# Designing a minibinder against a DUF7344 domain-containing protein from Halorussus

Target sequence: MSENGGNDESDGNDGDRDDAPAECDDGRDRAKAHDDRPAGSVTLSLDATLELLANHDRRAIVAYLRDASDRTATVSELSDHLVERRAERTGERPGQSHVYSTLYHIHIPKLVDAGVVDYDARTEEVRYWGSERLETWHDRIERNES

Starting binder: EEIEEILEEFFDSAIEFFYLLRRELRENGNSEERYETTDRLIKQMAEFAKGFERFLEKLEEEQ

Structure prediction before any mutation:
């Protein structure tokens, strides 16, 4: 007596079908690389905001990241940017390793601690999240500083 | 809440006034000194904001 009938074909294949294609291609594949987060994704107090902006190199870092198309930059790119800005101000290029060290040991940690950026040690990439208050004050200061 | 907004408006006005004053006095510092002076101003504003927030917290605790 072999019994082959009566087997239920309700296999997991039907349960895990990928038949929802139209909703998946709406341009949401760019996880975290796109600045589509709502304003104020990071809440920052006024004193913390001003403390972050009380250094012109940190203001330059924020400006660079705000202009980046994916709001991401490597520590090396940020270091190059700071070196170029100092050369423009003073006519002399600072030591690259000193700028890199200050960026890595002081500026990026302050921005990470405030939640304004994330740092990925594997890629040495800095991802900018920002804060509504930070960007408001950044604009106010930069508008008057230029 | 409302008091914090008043402080922010005060600081925005103070920054604008500071830059207007520097312009009227025909500031002669180099660009590095200008940036360092701005850094010091903002640092003082941060310290004031920090002390002001602690003051507000004490008022709430006293209720």
């Amino acid at each position: 007596m072999s019994e082959n009938g009566g087997n239920d074909e309700s296999d997991g294949n039907d349960g895990d079908r990928d038949d929802a294609p139209a909703e998946c291609d709406d341009g949401r594949d760019r996880a975290k690389a796109h600045d589509d987060r709502p304003a104020g994704s990071v809440t920052l107090s006024l004193d913390a905001t001003l403390e972050l902006l009380a250094n012109h190199d940190r203001r330059a870092i924020v400006a660079y990241l705000r202009d980046a198309s994916d709001r991401t930059a490597t520590v090396s790119e940020l270091s190059d940017h700071l070196v170029e800005r100092r050369a423009e101000r003073t006519g002399e290029r600072p030591g690259q390793s000193h700028v890199y060290s200050t960026l890595y040991h002081i500026h990026i940690p302050k921005l990470v601690d405030a939640g304004v950026v994330d740092y990925d040690a594997r890629t040495e990439e800095v991802r900018y999240w920002g804060s509504e208050r930070l960007e408001t004050w950044h604009d106010r200061i930069e508008r008057n500083e230029s | 809440e409302e008091i914090e907004e008043i402080l922010e408006e005060f600081f925005d006005s103070a920054i604008e006034f500071f830059y207007l004053l520097r312009r009227e006095l025909r500031e002669n510092g180099n660009s590095e000194e200008r940036y360092e002076t701005t850094d010091r101003l903002i640092k003082q504003m941060a310290e004031f904001a920090k002390g002001f927030e602690r003051f507000l917290e004490k008022l709430e605790e006293e209720q």

Every structure and every effect on binding described here comes from computation, not experiment.

## T38W, K43A and A49L

The first candidate changes the binder's second helix, where Thr38 rests against target Glu145, Lys43 forms a salt bridge with target Glu51, and Ala49 touches target Leu46 and Asp47. Together, the replacements are predicted to diminish binding.

Trp38 adds contact with target Asn144 and Leu49 keeps the same partners, but Ala43 gives up the salt bridge, which binder Lys50 takes over. Binder Leu7 and Met45 lose their hydrophobic contacts, so the added bulk may disturb the fit, though no single replacement can be blamed.

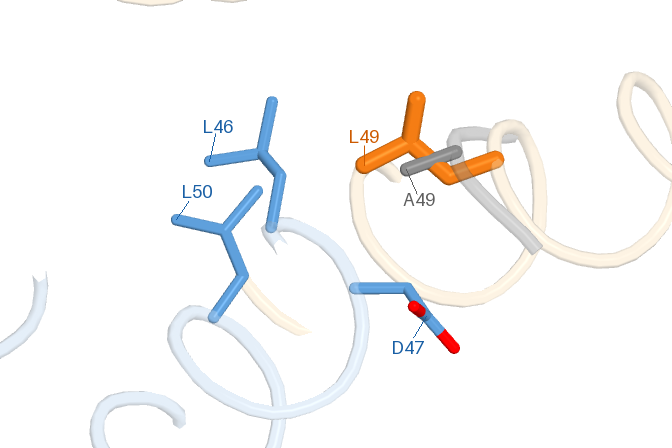
A49L beside target Leu46, Asp47 and Leu50, with the old side chain gray, the new one orange and target residues blue. Dashes in these pictures mark polar contacts in a single prediction; the text counts only contacts that most of the models share.

## E4D

Glu4, early in the binder's first helix, forms a salt bridge with target Arg133. With aspartate here, predicted binding is essentially unchanged. The shorter acid still reaches the arginine, suggesting some tolerance for length. The starting binder remains the working design.

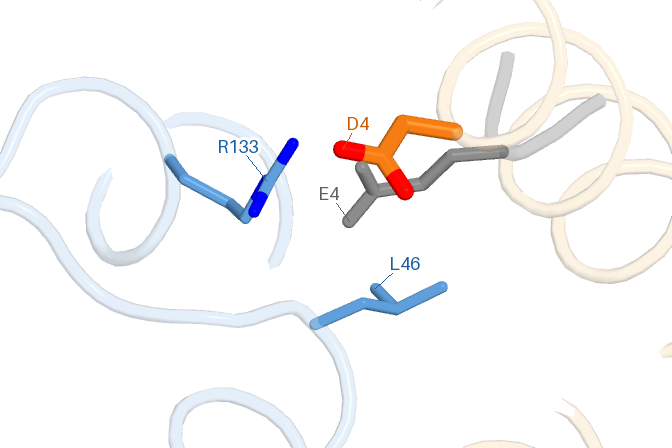
E4D with target Leu46 and Arg133.

## E8V

One turn along, binder Glu8 lies against target Leu46 and Trp137 while pairing with target Arg133. Valine makes the modelled interaction weaker. Only the Trp137 contact survives, probably because a short, uncharged side chain offers neither glutamate's reach nor its attraction to arginine.

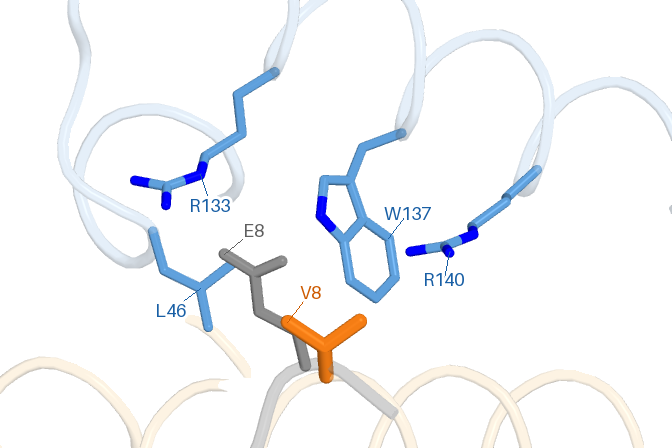
E8V among target Leu46, Arg133, Trp137 and Arg140.

## Y35Q

Tyr35, in the binder's second helix, contacts target His56, Arg89 and Glu145. Predicted binding is reduced with glutamine. Gln35 touches only His56, and binder Ser31 loses its hydrogen bond to the target's Arg89 backbone. A looser hold around that arginine is a plausible cause.

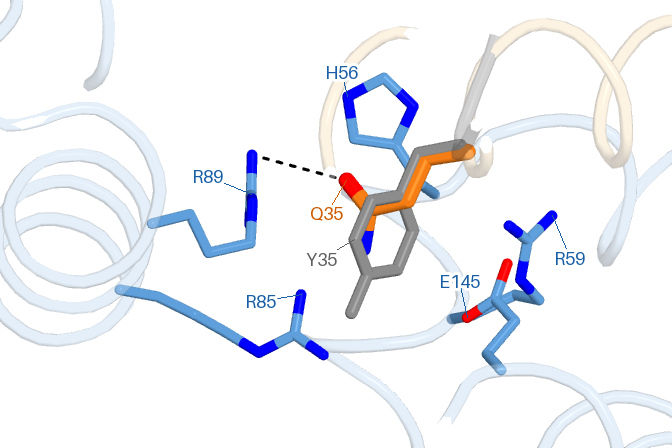
Y35Q with target His56, Arg59, Arg85, Arg89 and Glu145.

## M45Q

Binder Met45 sits against target Leu50. Replacing it with glutamine is predicted to diminish binding. Gln45 only grazes the leucine: although similar in length to methionine, it ends in a polar amide that likely suits this hydrophobic surface poorly.

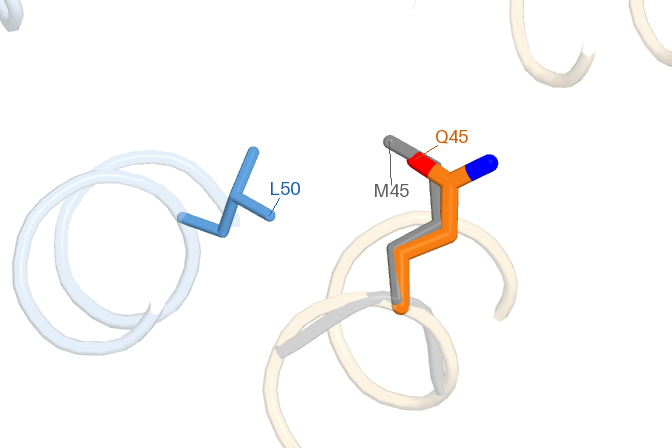
M45Q near target Leu50, with the old binder overlaid on the new pose.

## D39Q

Binder Asp39 nestles against target Ala54, Asn55 and His56, hydrogen-bonds to both the backbone and side chain of His56, and forms a salt bridge with target Arg59. With glutamine, the modelled interaction gets much weaker.

The candidate cannot be placed reliably on the target, so its contacts are unknown. A longer, neutral side chain presumably cannot reproduce aspartate's compact polar network.

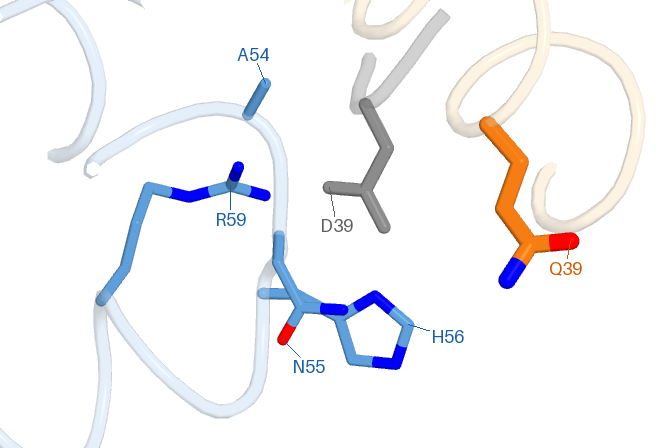
D39Q by target Ala54, Asn55, His56 and Arg59, with the variant overlaid on the earlier design's pose.

## F11D

Phe11, in the binder's first helix, covers target Leu46, Leu50 and Trp137. Aspartate here is predicted to diminish binding.

Asp11 stays near Leu46 and Trp137, but neighboring binder residues Leu7 and Glu8 lose their nonpolar contacts. Placing a charge against this greasy patch is probably costly, and new contacts between binder Arg22 and target Asn144 do not compensate.

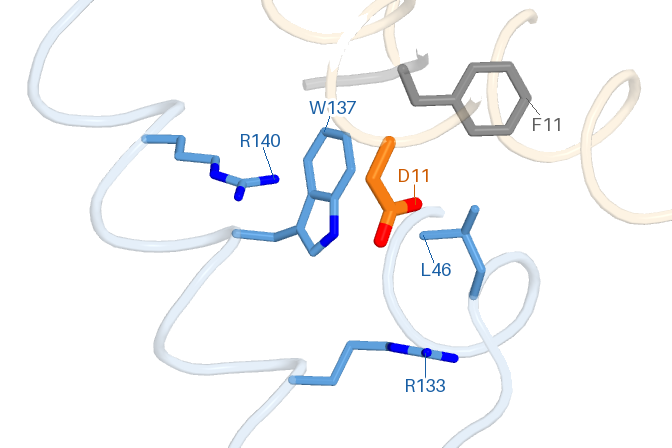
F11D with target Leu46, Arg133, Trp137 and Arg140, the old binder overlaid on the new pose.

## E8K

This candidate reverses the charge of binder Glu8, the partner of target Leu46, Arg133 and Trp137. Predicted binding is reduced. Lys8 lies along target Trp137 and Arg140, having lost Leu46 and the salt bridge. Valine lost the same partners, which suggests that an acid able to reach both suits this position.

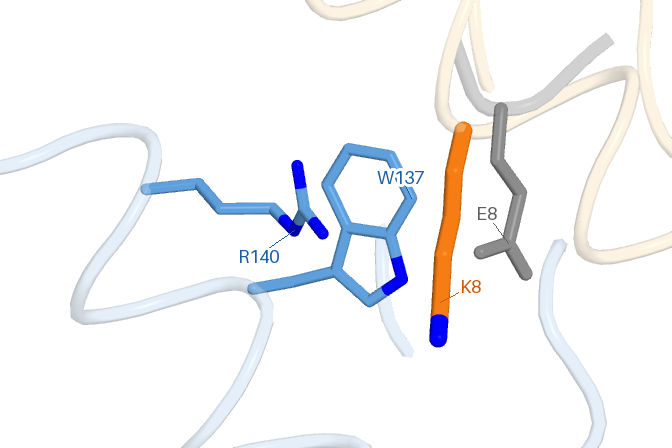
E8K beside target Trp137 and Arg140, with the old binder overlaid on the new pose.

## F11L, I15L and T38Y

Binder Phe11 contacts target Leu46, Leu50 and Trp137; binder Ile15 touches target Trp137 and Asn144; and binder Thr38 meets target Glu145. The combined replacements are predicted to boost binding, and all three enter the working design.

Leu11 retains only Trp137, while Leu15 spreads across target Trp137, Arg140 and Ile141. Tyr38 hydrogen-bonds to the Ile141 backbone and lies against Ile141, Asn144 and Glu145. Closer engagement around Ile141 may outweigh the contacts lost at position 11, but the individual contributions cannot be separated.

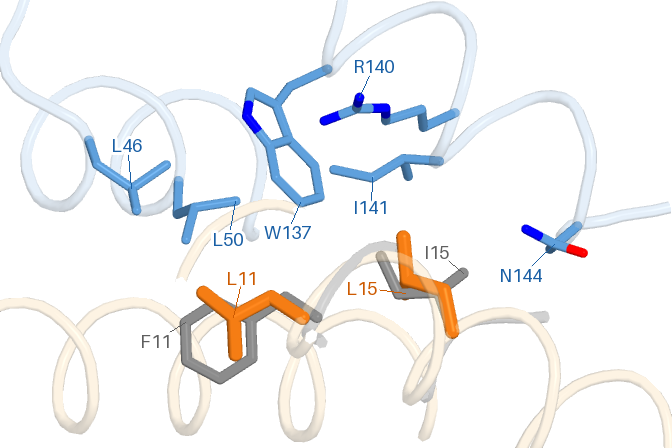
I15L and F11L with target Leu46, Leu50, Trp137, Arg140, Ile141 and Asn144, the old binder overlaid on the new pose.

## Y35W

In the updated working design, binder Tyr35 still touches target His56, Arg89 and Glu145. The modelled interaction gets weaker with tryptophan.

The larger ring adds target Arg85 and Arg86 and hydrogen-bonds to Glu145. However, binder Glu32 loses its bonds to His56 and Arg89, and binder Ser31 loses side-on contact with Arg89. Tryptophan seems to gain contacts at its neighbors' expense.

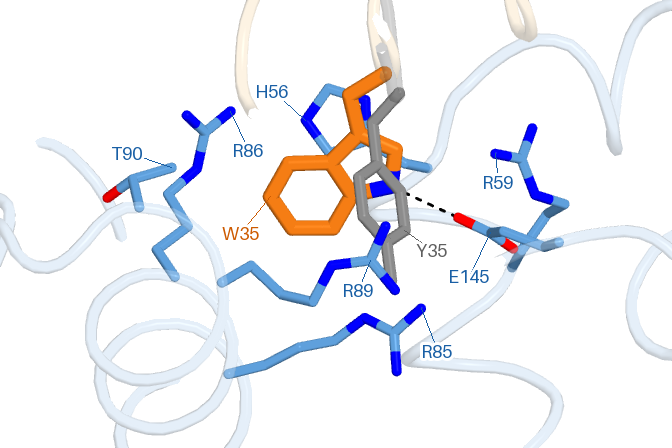
Y35W among target His56, Arg59, Arg85, Arg86, Arg89, Thr90 and Glu145.

## E8V, D12E and Y35E

Binder Glu8 contacts target Leu46, Arg133 and Trp137, binder Asp12 pairs with target Arg140 and Arg143, and binder Tyr35 meets target His56, Arg89 and Glu145. With all three replaced, predicted binding is reduced.

Val8 again keeps only Trp137, and Glu12 loses the Arg143 salt bridge. Glu35 pairs with target Arg59 and Arg89 but approaches the negatively charged Glu145. E8V was unfavorable alone, so it could account for the decline without help from the others.

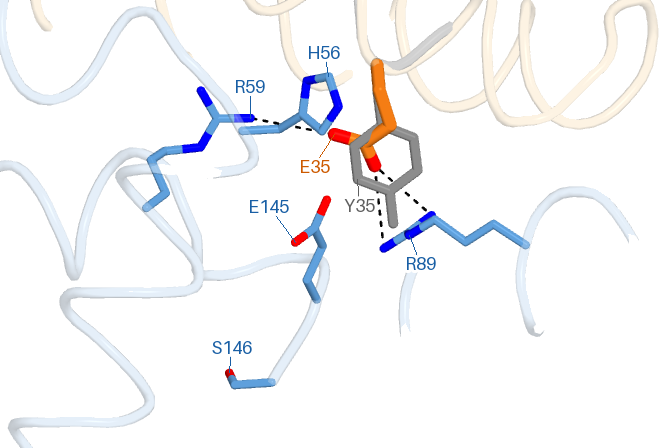
Y35E with target His56, Arg59, Arg89, Glu145 and Ser146.

## Y19Q

Tyr19, late in the binder's first helix, leans on target Asn144. Predicted binding is improved by glutamine, which joins the working design.

Gln19 hydrogen-bonds to the backbone of target Arg140 and Ile141, and to target Arg143. Its amide can both donate and accept hydrogen bonds, which likely suits the exposed backbone where this target helix ends. Elsewhere, binder Glu8 gains a hydrogen bond to target Trp137, the backbone of binder Asp12 bonds to Arg143, and binder Arg22 pairs with target Glu145.

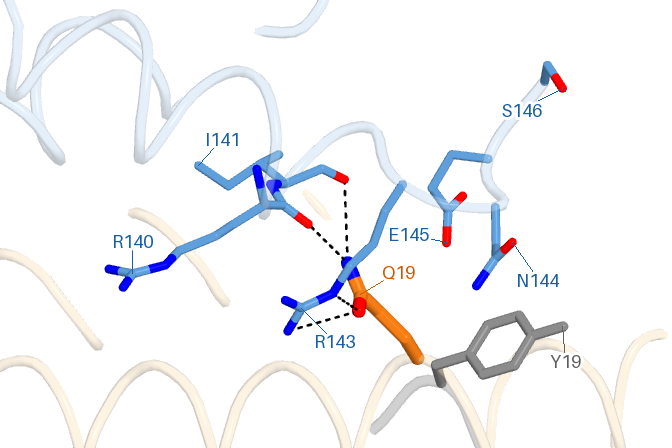
Y19Q with target Arg140, Ile141, Arg143, Asn144, Glu145 and Ser146.

## D39P

Proline now replaces binder Asp39, which bonds to target His56 and Arg59 beside Ala54 and Asn55. This is predicted to diminish binding sharply, and no dependable bound arrangement emerges. Proline lacks the carboxylate and may also distort the helix. Since helix-friendly glutamine fares badly too, loss of aspartate's polar network is the likelier shared cause.

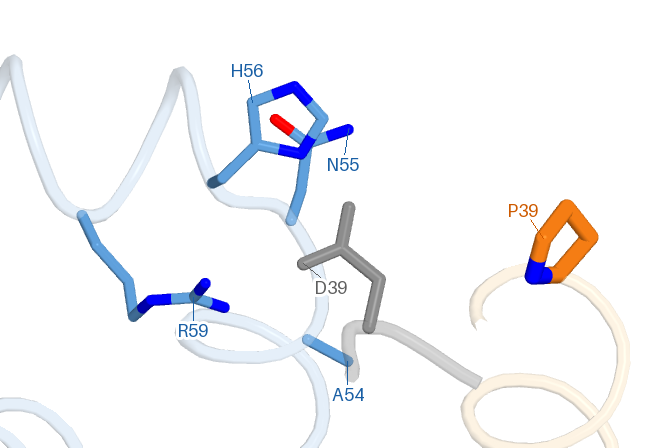
D39P by target Ala54, Asn55, His56 and Arg59, with the variant overlaid on the earlier design's pose.

## E4D, Y35E and E47K

Binder Glu4 pairs with target Arg133, binder Tyr35 touches target His56 and Arg89, and binder Glu47 sits near the like charge of target Glu51. The modelled interaction becomes far weaker when all three change.

Neither Asp4 nor Lys47 holds a lasting contact, so the charge reversal earns no salt bridge. Glu35 pairs with target Arg85 and Arg89 but lies near target Glu145, and binder Gln19 loses its bond to the target's Arg140 backbone. These shifts do not clearly explain so large a decline.

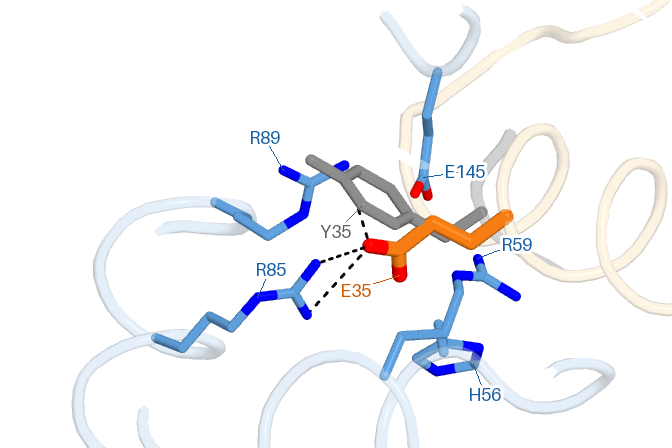
Y35E among target His56, Arg59, Arg85, Arg89 and Glu145.

## Y35E

Here glutamate alone replaces binder Tyr35, the neighbor of target His56 and Arg89. Predicted binding is about the same, and the working design keeps tyrosine.

Glu35 preserves both contacts and adds a salt bridge to target Arg59, perhaps making up for the missing ring. The previous candidate's decline therefore probably involves E47K or the combination of replacements.

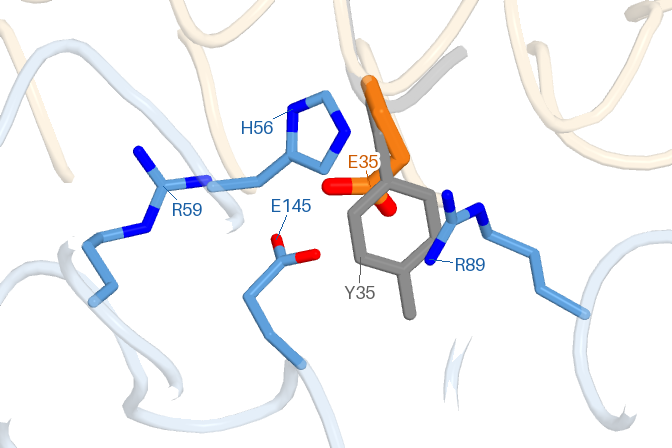
Y35E with target His56, Arg59, Arg89 and Glu145.

## R23E

Arg23, at the far end of the binder's first helix, touches target Asn144. Reversing its charge leaves predicted binding effectively unchanged. Glu23 has no persistent partner on the target, so the original contact probably contributes little. Arginine stays.

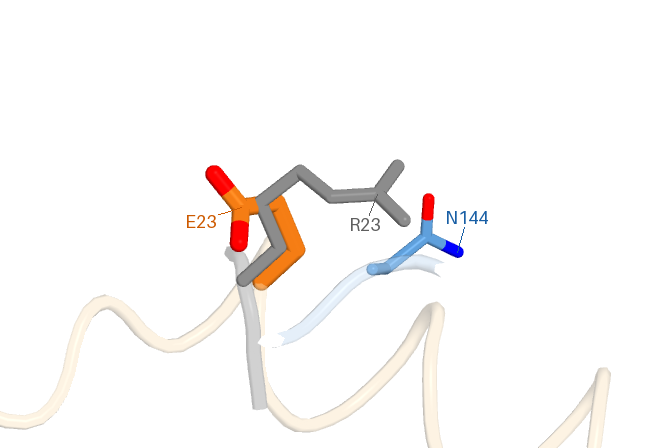
R23E near target Asn144.

## E4K, E32N and Y38R

Binder Glu4 pairs with target Arg133, while binder Glu32 bonds to target His56, Arg86 and Arg89. Binder Tyr38 touches target Ile141 and Glu145 and hydrogen-bonds to the Ile141 backbone. Replacing all three greatly reduces predicted binding.

Lys4 loses contact, Asn32 touches only target Thr90, and Arg38 keeps only Glu145. Removing acids and adding positive charge likely suits this arginine-rich surface poorly, although the lost Ile141 contacts may matter too.

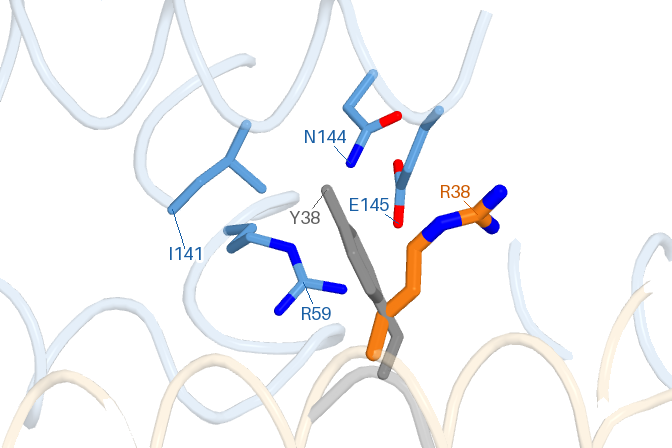
Y38R with target Arg59, Ile141, Asn144 and Glu145.

## R22N, Y38M and K43W

Binder Arg22 and Lys43 form salt bridges with target Glu145 and Glu51, respectively, and binder Tyr38 bonds to the target's Ile141 backbone. This set of replacements is predicted to diminish binding.

Asn22 finds no stable partner, Met38 merely brushes target Arg59 and Glu145, and Trp43 lies against target Glu51 and Ala54. Each gives up a polar interaction, and any of these losses could contribute.

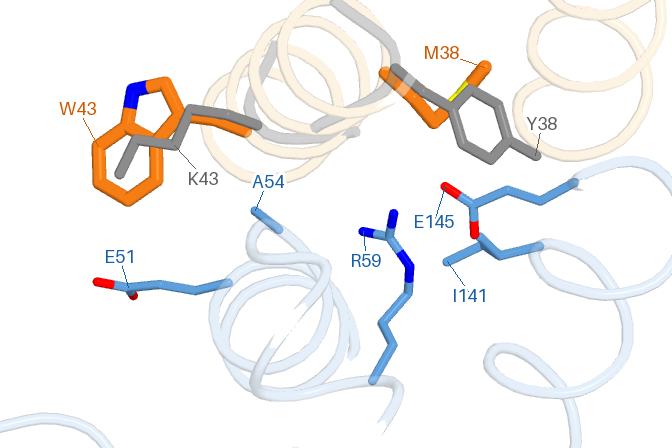
K43W and Y38M with target Glu51, Ala54, Arg59, Ile141 and Glu145.

## S31V

Ser31, at the start of the binder's second helix, hydrogen-bonds to the backbone of target Arg89. With valine, the modelled interaction gets weaker. Val31 touches the arginine but has no hydroxyl to bond with it, a likely reason for the decline. Binder Arg22 also loses its salt bridge to target Glu145.

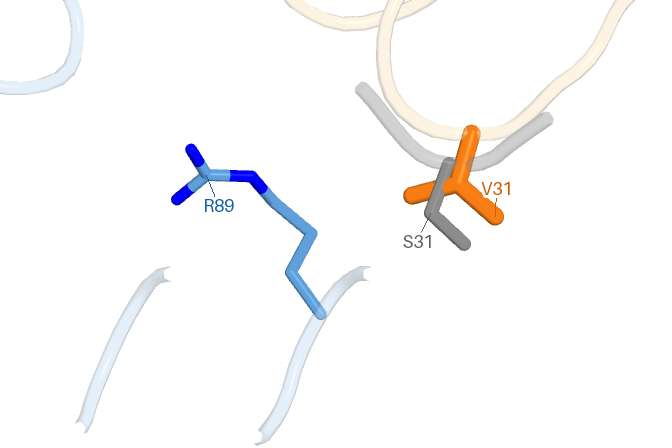
S31V beside target Arg89.

## The final design

The best design overall carries F11L, I15L, T38Y and Y19Q. Its predicted binding is much stronger than the starting binder's, and its interface is modelled with confidence.

Final sequence: EEIEEILEEFLDSALEFFQLLRRELRENGNSEERYETYDRLIKQMAEFAKGFERFLEKLEEEQ

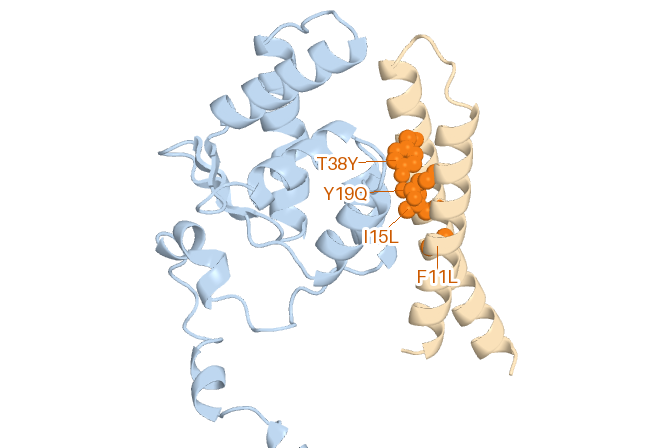
The final complex, with the target pale blue, the binder pale orange and side chains that differ from the start shown as orange spheres.

## What this target wants from a binder

The predictions favor acidic binder residues facing the target's arginines. Asp39, bonded to target His56 and Arg59, is the most sensitive position tested alone. Glu8 should keep its charge and reach toward target Arg133. Binder Asp12 and Glu32 fit the same pattern, though they were changed only in combinations, and position 4 tolerates either acid alone.

Against target Leu46, Leu50, Trp137 and Ile141, the predictions favor nonpolar side chains, such as binder Leu11, Leu15 and Met45. Where target backbone is exposed, they favor hydrogen bonding from binder Gln19, Ser31 and probably Tyr38. Binder position 35 accepts tyrosine or glutamate, both of which engage target His56 and Arg89, while position 23 appears permissive.

The replacements to avoid, on these predictions, are those that put polar groups on the hydrophobic patch, remove acids that pair with target arginines, give up the hydrogen bonds to target backbone, or add bulk that disrupts neighboring contacts.